Substitutions in a nanobody modelled against UPF0235 protein DCR71_04990

The target was UPF0235 protein DCR71_04990 from Dehalococcoidia: MPLDLQNTDESHAKIAVQITPSASKNEVIGMQNDVLRIKISAPPVKGKANKELIDYLSHLLGISKDRLDIIKGHTSKNKLISIEGLSKISVLEKILSDTTR

The starting nanobody, numbered sequentially along its chain like the target, was: QVQLVESGGGLVQAGGSLRLSCAASGSIFGRNIMGWYRQAPGKQRELVAAITTKGWTAYADSVKGRFTISRDNAKNTVYLQMNSLKPGDTAVYYCNLRLILGGRSENYWGQGTQVTVSS

Here is the predicted structure of the unmutated complex.
């Protein structure tokens, strides 16, 4: 019985994210070596960039915000994000389908 | 319909290197993701590495820093450079092409190529 992608690591992706805050708009720059690089339109103060990142990822991935968690790097441009219900390949597919149009 | 042909597998000593290739032919269009998966006896098939038509990549944690995926879009060919191989990398490696078709995807698989890493 061949396995599909839904049967491997799909319940909780952990994705490294590097943000560039204070950008003119939210934008995925790319994903290299499992690091998702994103421009965020909010400043890096008082959790504003973190909130905007979670809002953007929720929209981009089509999942509710409560399935996204910053588990490391709350005060750093380099963050580790837990994504409940998606695998790494599902994340890659969703960002490819939605971005750069 | 899409056909995938893998090559480059074999037997290698731990610490060695192999380069896998996979050529895709047929009705290949639009945005897609090519990748490598592996399955060892008694284990589930797992993602090793994937690369999109835009060059965006993802890797399994177990291979990060040792394996590099690349592709040639003109040839619809994906490569996996495997360095610093360990016995735990022993598996059948399968090439995959995932066509992105708006709201769904279609997956095509190669027949697999054996990689065996001896201690």

All structures and outcomes described here come from computed predictions, with no affinity measured.

The first variant, I33V+T53P, had a strongly negative predicted effect. The binder's I33, in CDR1, had rested against target helix residues I89, L92, E93 and L96, while T53 in CDR2 only grazed L96. The variant could not be placed reliably on the target. Valine may have left a gap, or proline may have distorted CDR2.

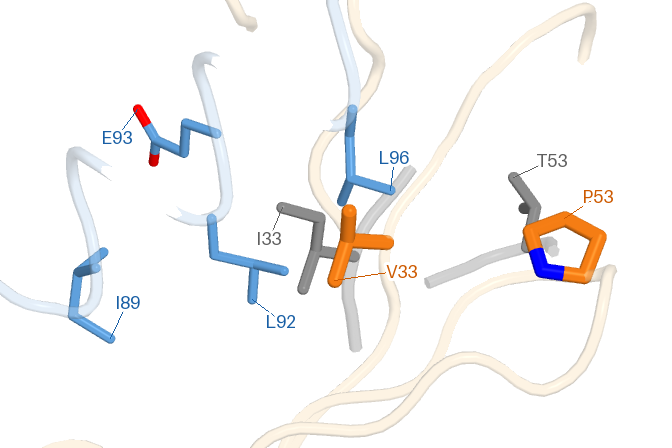
I33V+T53P beside target I89, L92, E93 and L96, with old side chains in gray, new ones in orange and target residues in blue. Here and below, any dashes link polar atoms that lie close in one sampled model; the text goes by what most predictions agree on, which may be fewer bonds.

K54Y+Y59N, both in CDR2, left predicted binding about the same. Tyrosine at 54 lay against target L96, as lysine had. Asparagine at 59 gave up packing on target N33 and added a hydrogen bond to D34, while its backbone still bonded to target D34 and K88. The starting design was retained.

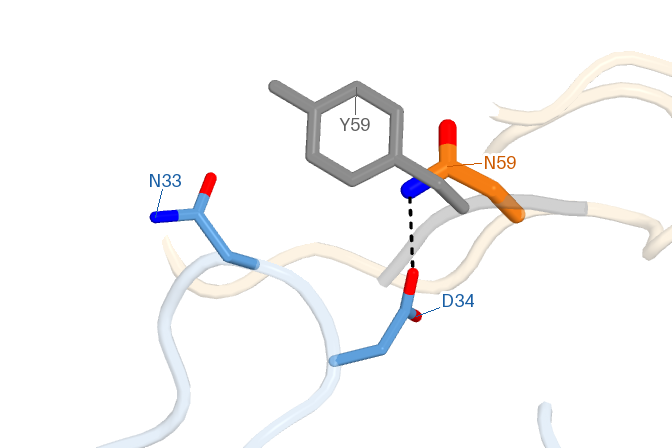
Y59N with target N33 and D34.

I33L+S105D was expected to be a much weaker binder, and no dependable complex emerged. Leucine branches differently from isoleucine and may have fitted the helix poorly. In CDR3, aspartate replaced a serine that had hydrogen-bonded to target E93, so repulsion between carboxylates was an equally plausible cause.

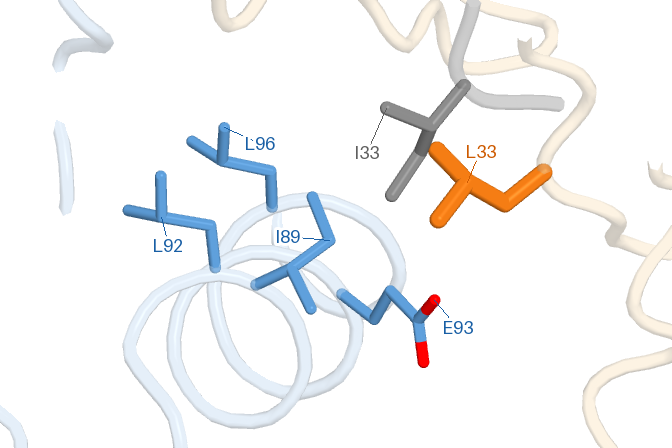
I33L with target I89, L92, E93 and L96.

The single CDR1 substitution N32D was predicted to be neutral. Asparagine and aspartate alike only brushed target L96, which probably explained the tolerance for a new charge. Elsewhere, the binder's D61 came near the similarly charged target D9, without evident cost.

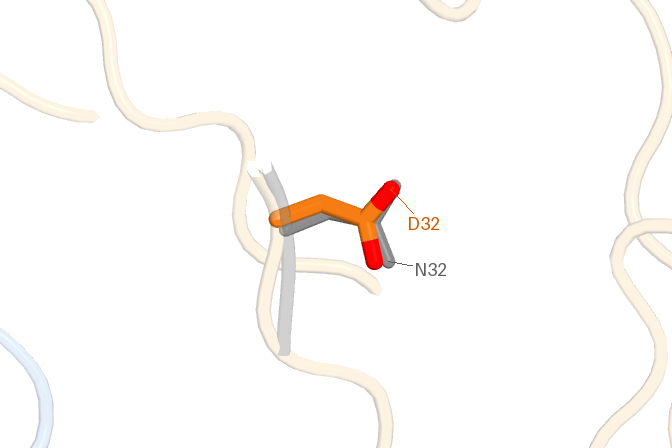
N32D, with no target residue near enough to be drawn.

For T52R+R98F, the predicted effect was strongly negative. T52 in CDR2 had sat against target L92 and L96, and R98 in CDR3 had formed a salt bridge with target E93. The variant had no reliable binding position. It put a long, charged side chain at a hydrophobic contact and removed a charge partner from E93, either of which could have been damaging.

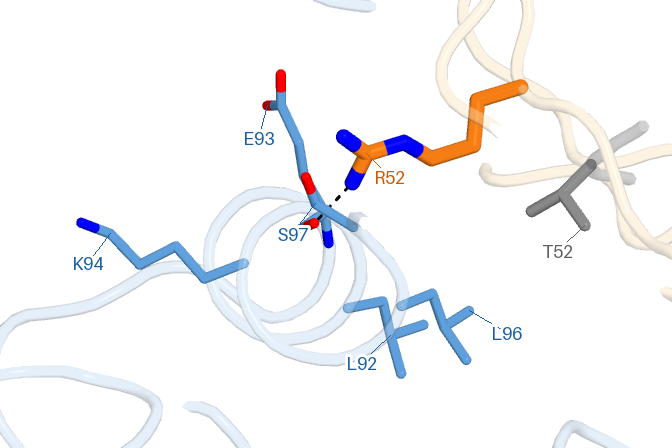
T52R with target L92, E93, K94, L96 and S97.

K54R+T57S made little predicted difference. Arginine at 54 stayed on target L96 and added a hydrogen bond to T99. Serine at 57, also in CDR2, kept threonine's hydrogen bonds to the backbone of target M31 and N33 and added a backbone pairing with D34. The binder's W56 reached target V28, but its G55 lost a bond to target Q32. The gains and the loss may have offset each other.

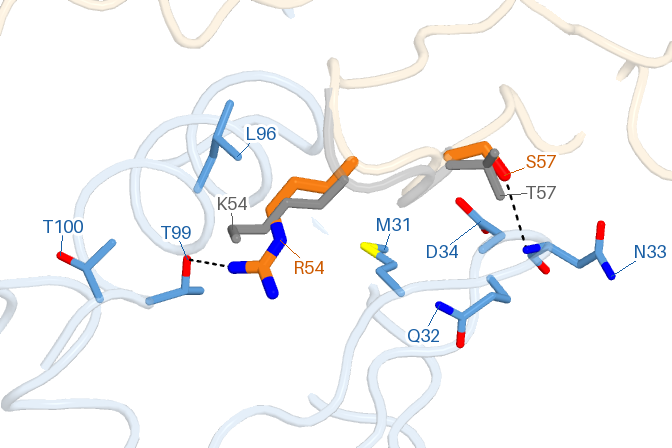
K54R+T57S with target M31, N33, D34, L96 and T99.

With R98K+S105Y, the nanobody was expected to be a weaker binder. Lysine still touched target E93 but no longer formed a salt bridge. Tyrosine leaned on E93 and hydrogen-bonded to target S97 instead, and the binder's I100 shifted from E93 to L96. The glutamate thus lost its polar partners in CDR3, a likely reason for the decline. Keeping a positive charge at 98 had not been enough to keep the ion pair.

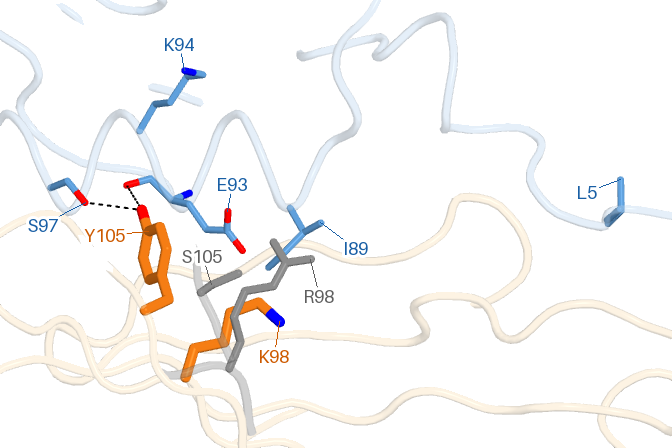
R98K+S105Y with target I89, E93 and S97.

The predicted effect of R31K+T57S was positive, and this variant became the best design so far. In CDR1, arginine at 31 had packed against target L96 and bonded to its backbone. Lysine did the same and also bonded to the backbone and side chain of target T99, just beyond the helix. Its ammonium group plausibly suited the exposed carbonyl oxygens there. Serine at 57 repeated the contacts seen in the neutral K54R+T57S variant, which hinted that lysine mattered more.

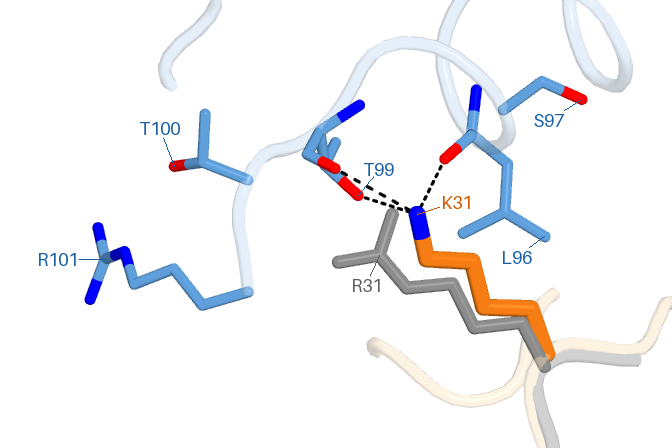
R31K with target L96, S97, T99 and T100.

I100A+N107Y, both in CDR3, had a negative predicted effect, so neither was kept. In the best design so far, I100 covered target E93 and S97, whereas alanine hardly reached E93. The binder's K31 also lost its bond to the backbone of target L96, though it now touched T100. Position 107 made no lasting contact in either form, leaving the smaller side chain at 100 as the more likely cause.

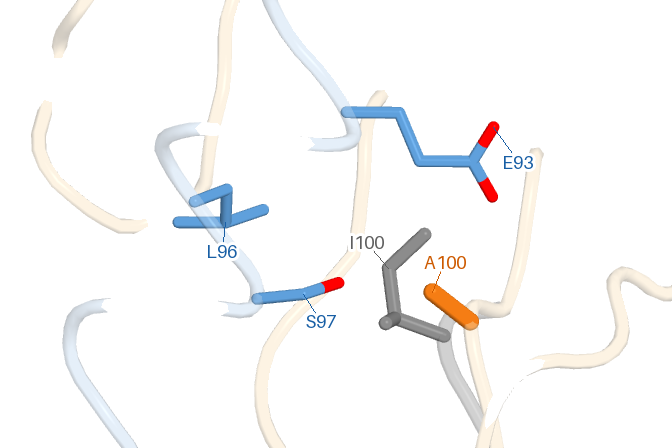
I100A with target E93, L96 and S97.

G102R+R104G, which moved an arginine along CDR3, was essentially neutral in the prediction. Neither original residue had engaged the target steadily. The new arginine did not either, and the new glycine only skimmed target E93. The binder's K54 slipped off target T99 with no apparent penalty. This part of CDR3 seemed to contribute little to recognition.

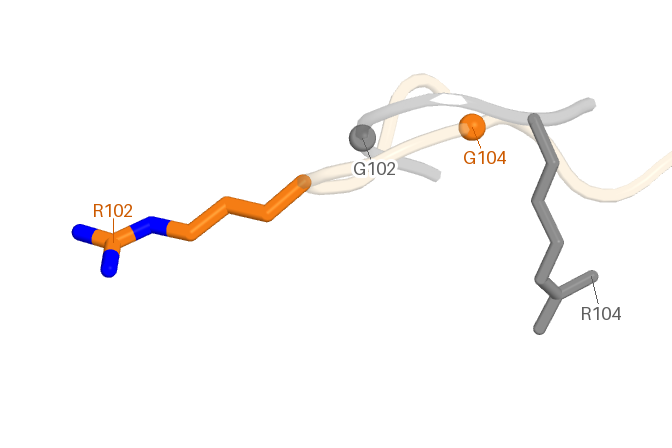
G102R+R104G, with no target residue within drawing range.

A much weaker binder was predicted for T52L+R98K, which gave no trustworthy complex. Threonine had fitted against target L92 and L96, while arginine had touched target I89 and paired with E93. An earlier variant containing R98K had still docked, so suspicion fell partly on leucine, which may have been the wrong size or shape despite its hydrophobic surroundings.

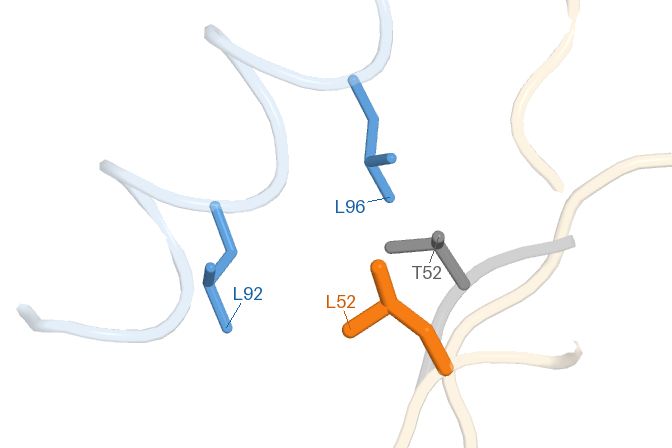
T52L with target L92 and L96.

F29S+S57T produced no appreciable predicted change and was not adopted. Position 29 in CDR1 had no steady target contact as phenylalanine or serine. The restored threonine at 57 only lightly touched target M31 and D34, without serine's hydrogen bonds. The contacts did not explain why that loss cost so little, but the result again suggested that R31K had supplied the earlier gain.

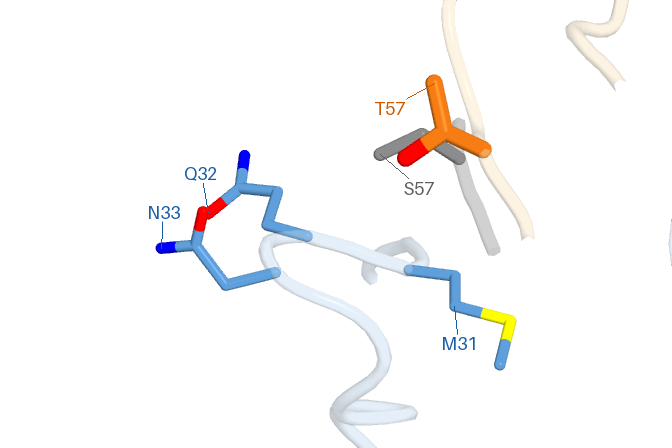
S57T with target M31, Q32 and N33.

S57E alone was likewise expected to bind about as well as the best design so far. Glutamate lost the side-chain bond to the backbone of target N33 but kept the main-chain pairing with M31 and D34, and the binder's A58 came against target K88. Main-chain bonds need no particular side chain, which may be why so different a residue was tolerated.

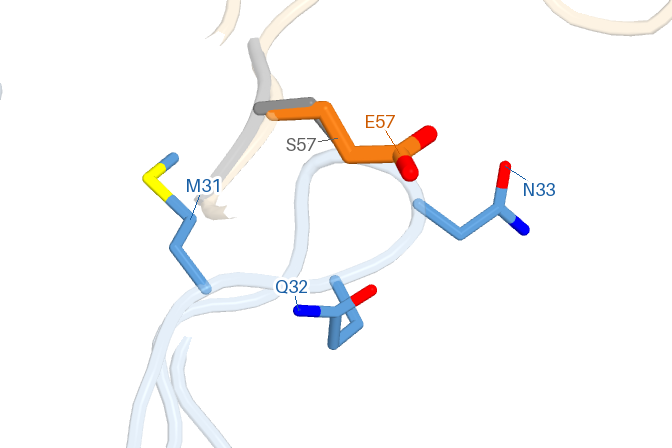
S57E with target M31, Q32 and N33.

K54I+N107D was expected to be a stronger binder and took over as the best design so far. Lysine at 54 had touched target L96 and T99, while isoleucine touched only L96, and position 107 remained out of steady contact. The binder's Y59 gained packing on target D34, but K31 lost its bond to the T99 side chain, W56 left target T99 and I100 left target S97. A compact hydrophobic residue may have suited L96, although the contacts did not clearly account for the gain or assign it to either substitution.

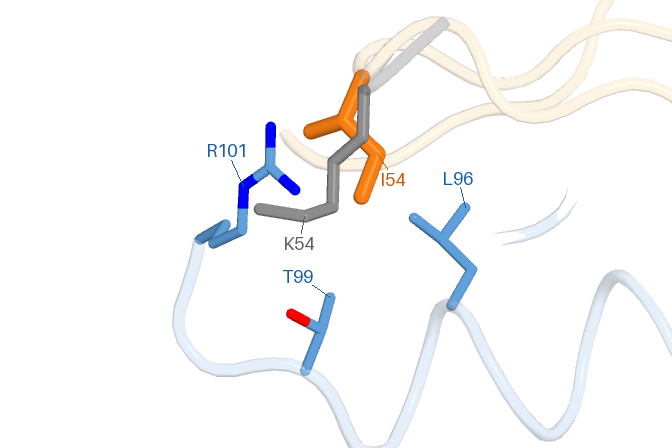
K54I with target L96, T99 and R101.

The predicted effect of A58I was positive, and it too was carried forward. Alanine at this CDR2 position had scarcely reached target M31, D34 and L92. Isoleucine packed against M31, K88, I89 and L92, spanning the target's strand and helix. The binder's S105 also regained its hydrogen bond to target E93, while Y59 stopped packing on target D34. As a lone substitution, A58I clearly earned the credit, most likely by filling a vacant, largely hydrophobic space.

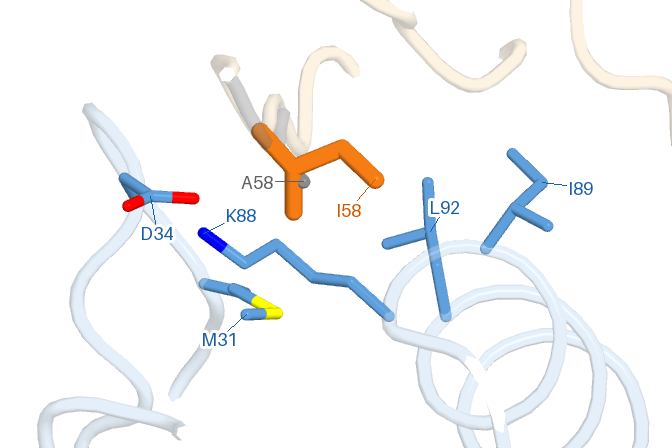
A58I with target M31, D34, K88, I89 and L92.

K31N+Y59D had a negative predicted effect relative to that design. Lysine had bonded to the backbone of target L96, S97 and T99, whereas the shorter asparagine merely packed on L96 and T100. Aspartate at 59 kept its backbone bonds but lost the contact with target N33 and put a negative charge beside target D34. The binder's K64 also came away from D34. Lost hydrogen bonds and charge repulsion could each have contributed.

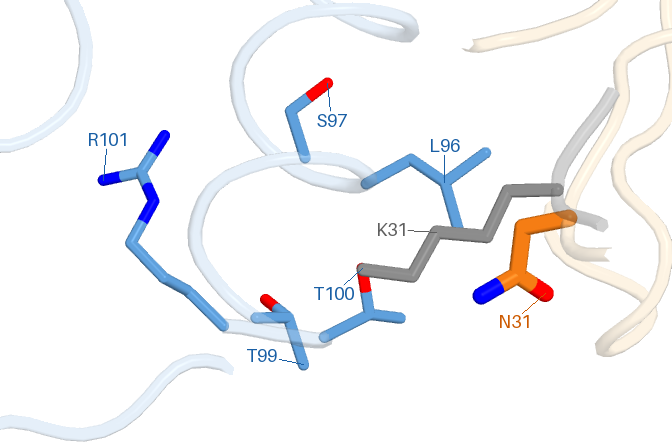
K31N with target L96, S97, T99 and T100.

T52F+Y59R was expected to be a far weaker binder. Phenylalanine touched target E93 as well as L92 and L96, and arginine formed a salt bridge with target D34, but position 59 lost its packing on target N33 and its backbone bond to K88. The binder's K31 also lost its bonds to target S97 and T99, and its I33 left target L92. The bulky ring may have displaced neighbouring residues, consistent with the poor outcome of every variant that enlarged position 52.

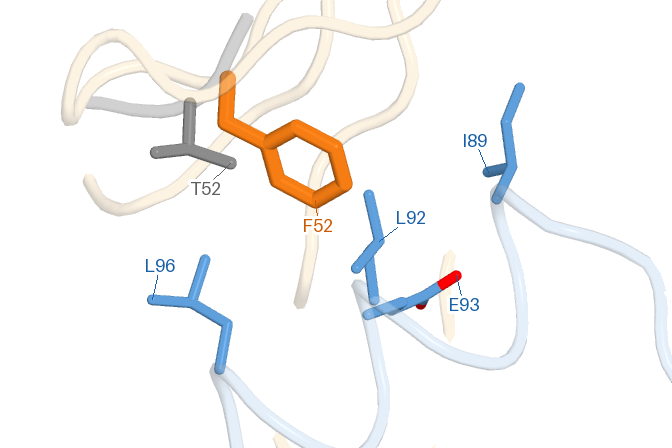
T52F with target I89, L92, E93 and L96.

For N32H+Y59V, the predicted effect was negative. Histidine at 32, like asparagine, only grazed target L96. Valine at 59 kept the backbone bonds to target D34 and K88 but packed on D34 instead of N33. The binder's S57 lost its bonds to target N33 and D34, and K64 drew away from D34. These losses clustered near position 59, suggesting that valine supported the contact with this target loop less well than tyrosine.

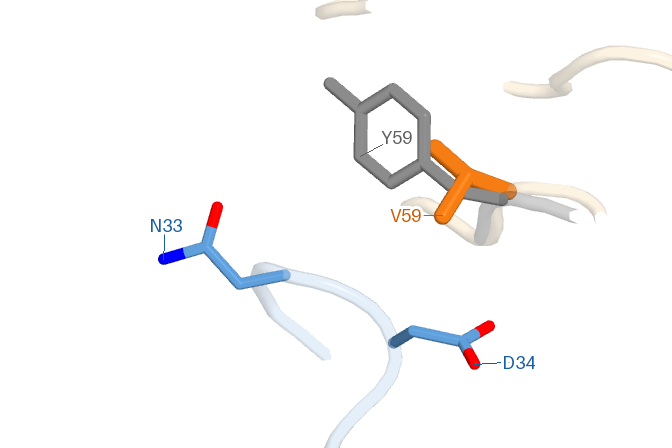
Y59V with target N33 and D34.

The best design overall carried R31K+K54I+T57S+A58I+N107D. It was expected to be a much stronger binder than the starting nanobody, and its interface was predicted with confidence. Its sequence was: QVQLVESGGGLVQAGGSLRLSCAASGSIFGKNIMGWYRQAPGKQRELVAAITTIGWSIYADSVKGRFTISRDNAKNTVYLQMNSLKPGDTAVYYCNLRLILGGRSEDYWGQGTQVTVSS

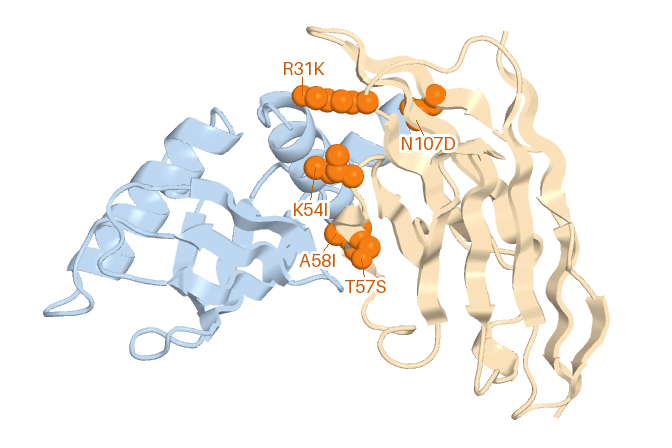
The final complex, with the target in pale blue, the binder in pale orange and the side chains that differ from the start as orange spheres.

The predictions favored a binder that covered the hydrophobic face of the target's helix and the adjoining strand. Isoleucine at binder position 58, bridging target M31, K88, I89 and L92, was the clearest single gain. Binder I33, T52 and I54 gathered around target L96, and W56, which was never varied, lay over target V28, G30, M31 and I95.

The favored polar contacts were lysine at 31 for the target backbone from L96 to T99, and arginine at 98 with serine at 105 for target E93, supported by I100. The main chain at binder positions 57 and 59 bonded to target M31, D34 and K88. Position 57 accepted serine, threonine or glutamate, while nothing tried at 59 improved on tyrosine. The framework added salt bridges from D61 to target K88 and from K64 to target D34.

The predictions argued against enlarging T52, replacing I33 or R98, shortening K31 or I100, and adding acidic side chains at 105 or 59, next to target E93 and D34. Each of these warnings rested on paired substitutions, so the individual causes remained inferred. Changes at binder positions 29, 102 and 104, which had little or no target contact, offered no predicted benefit.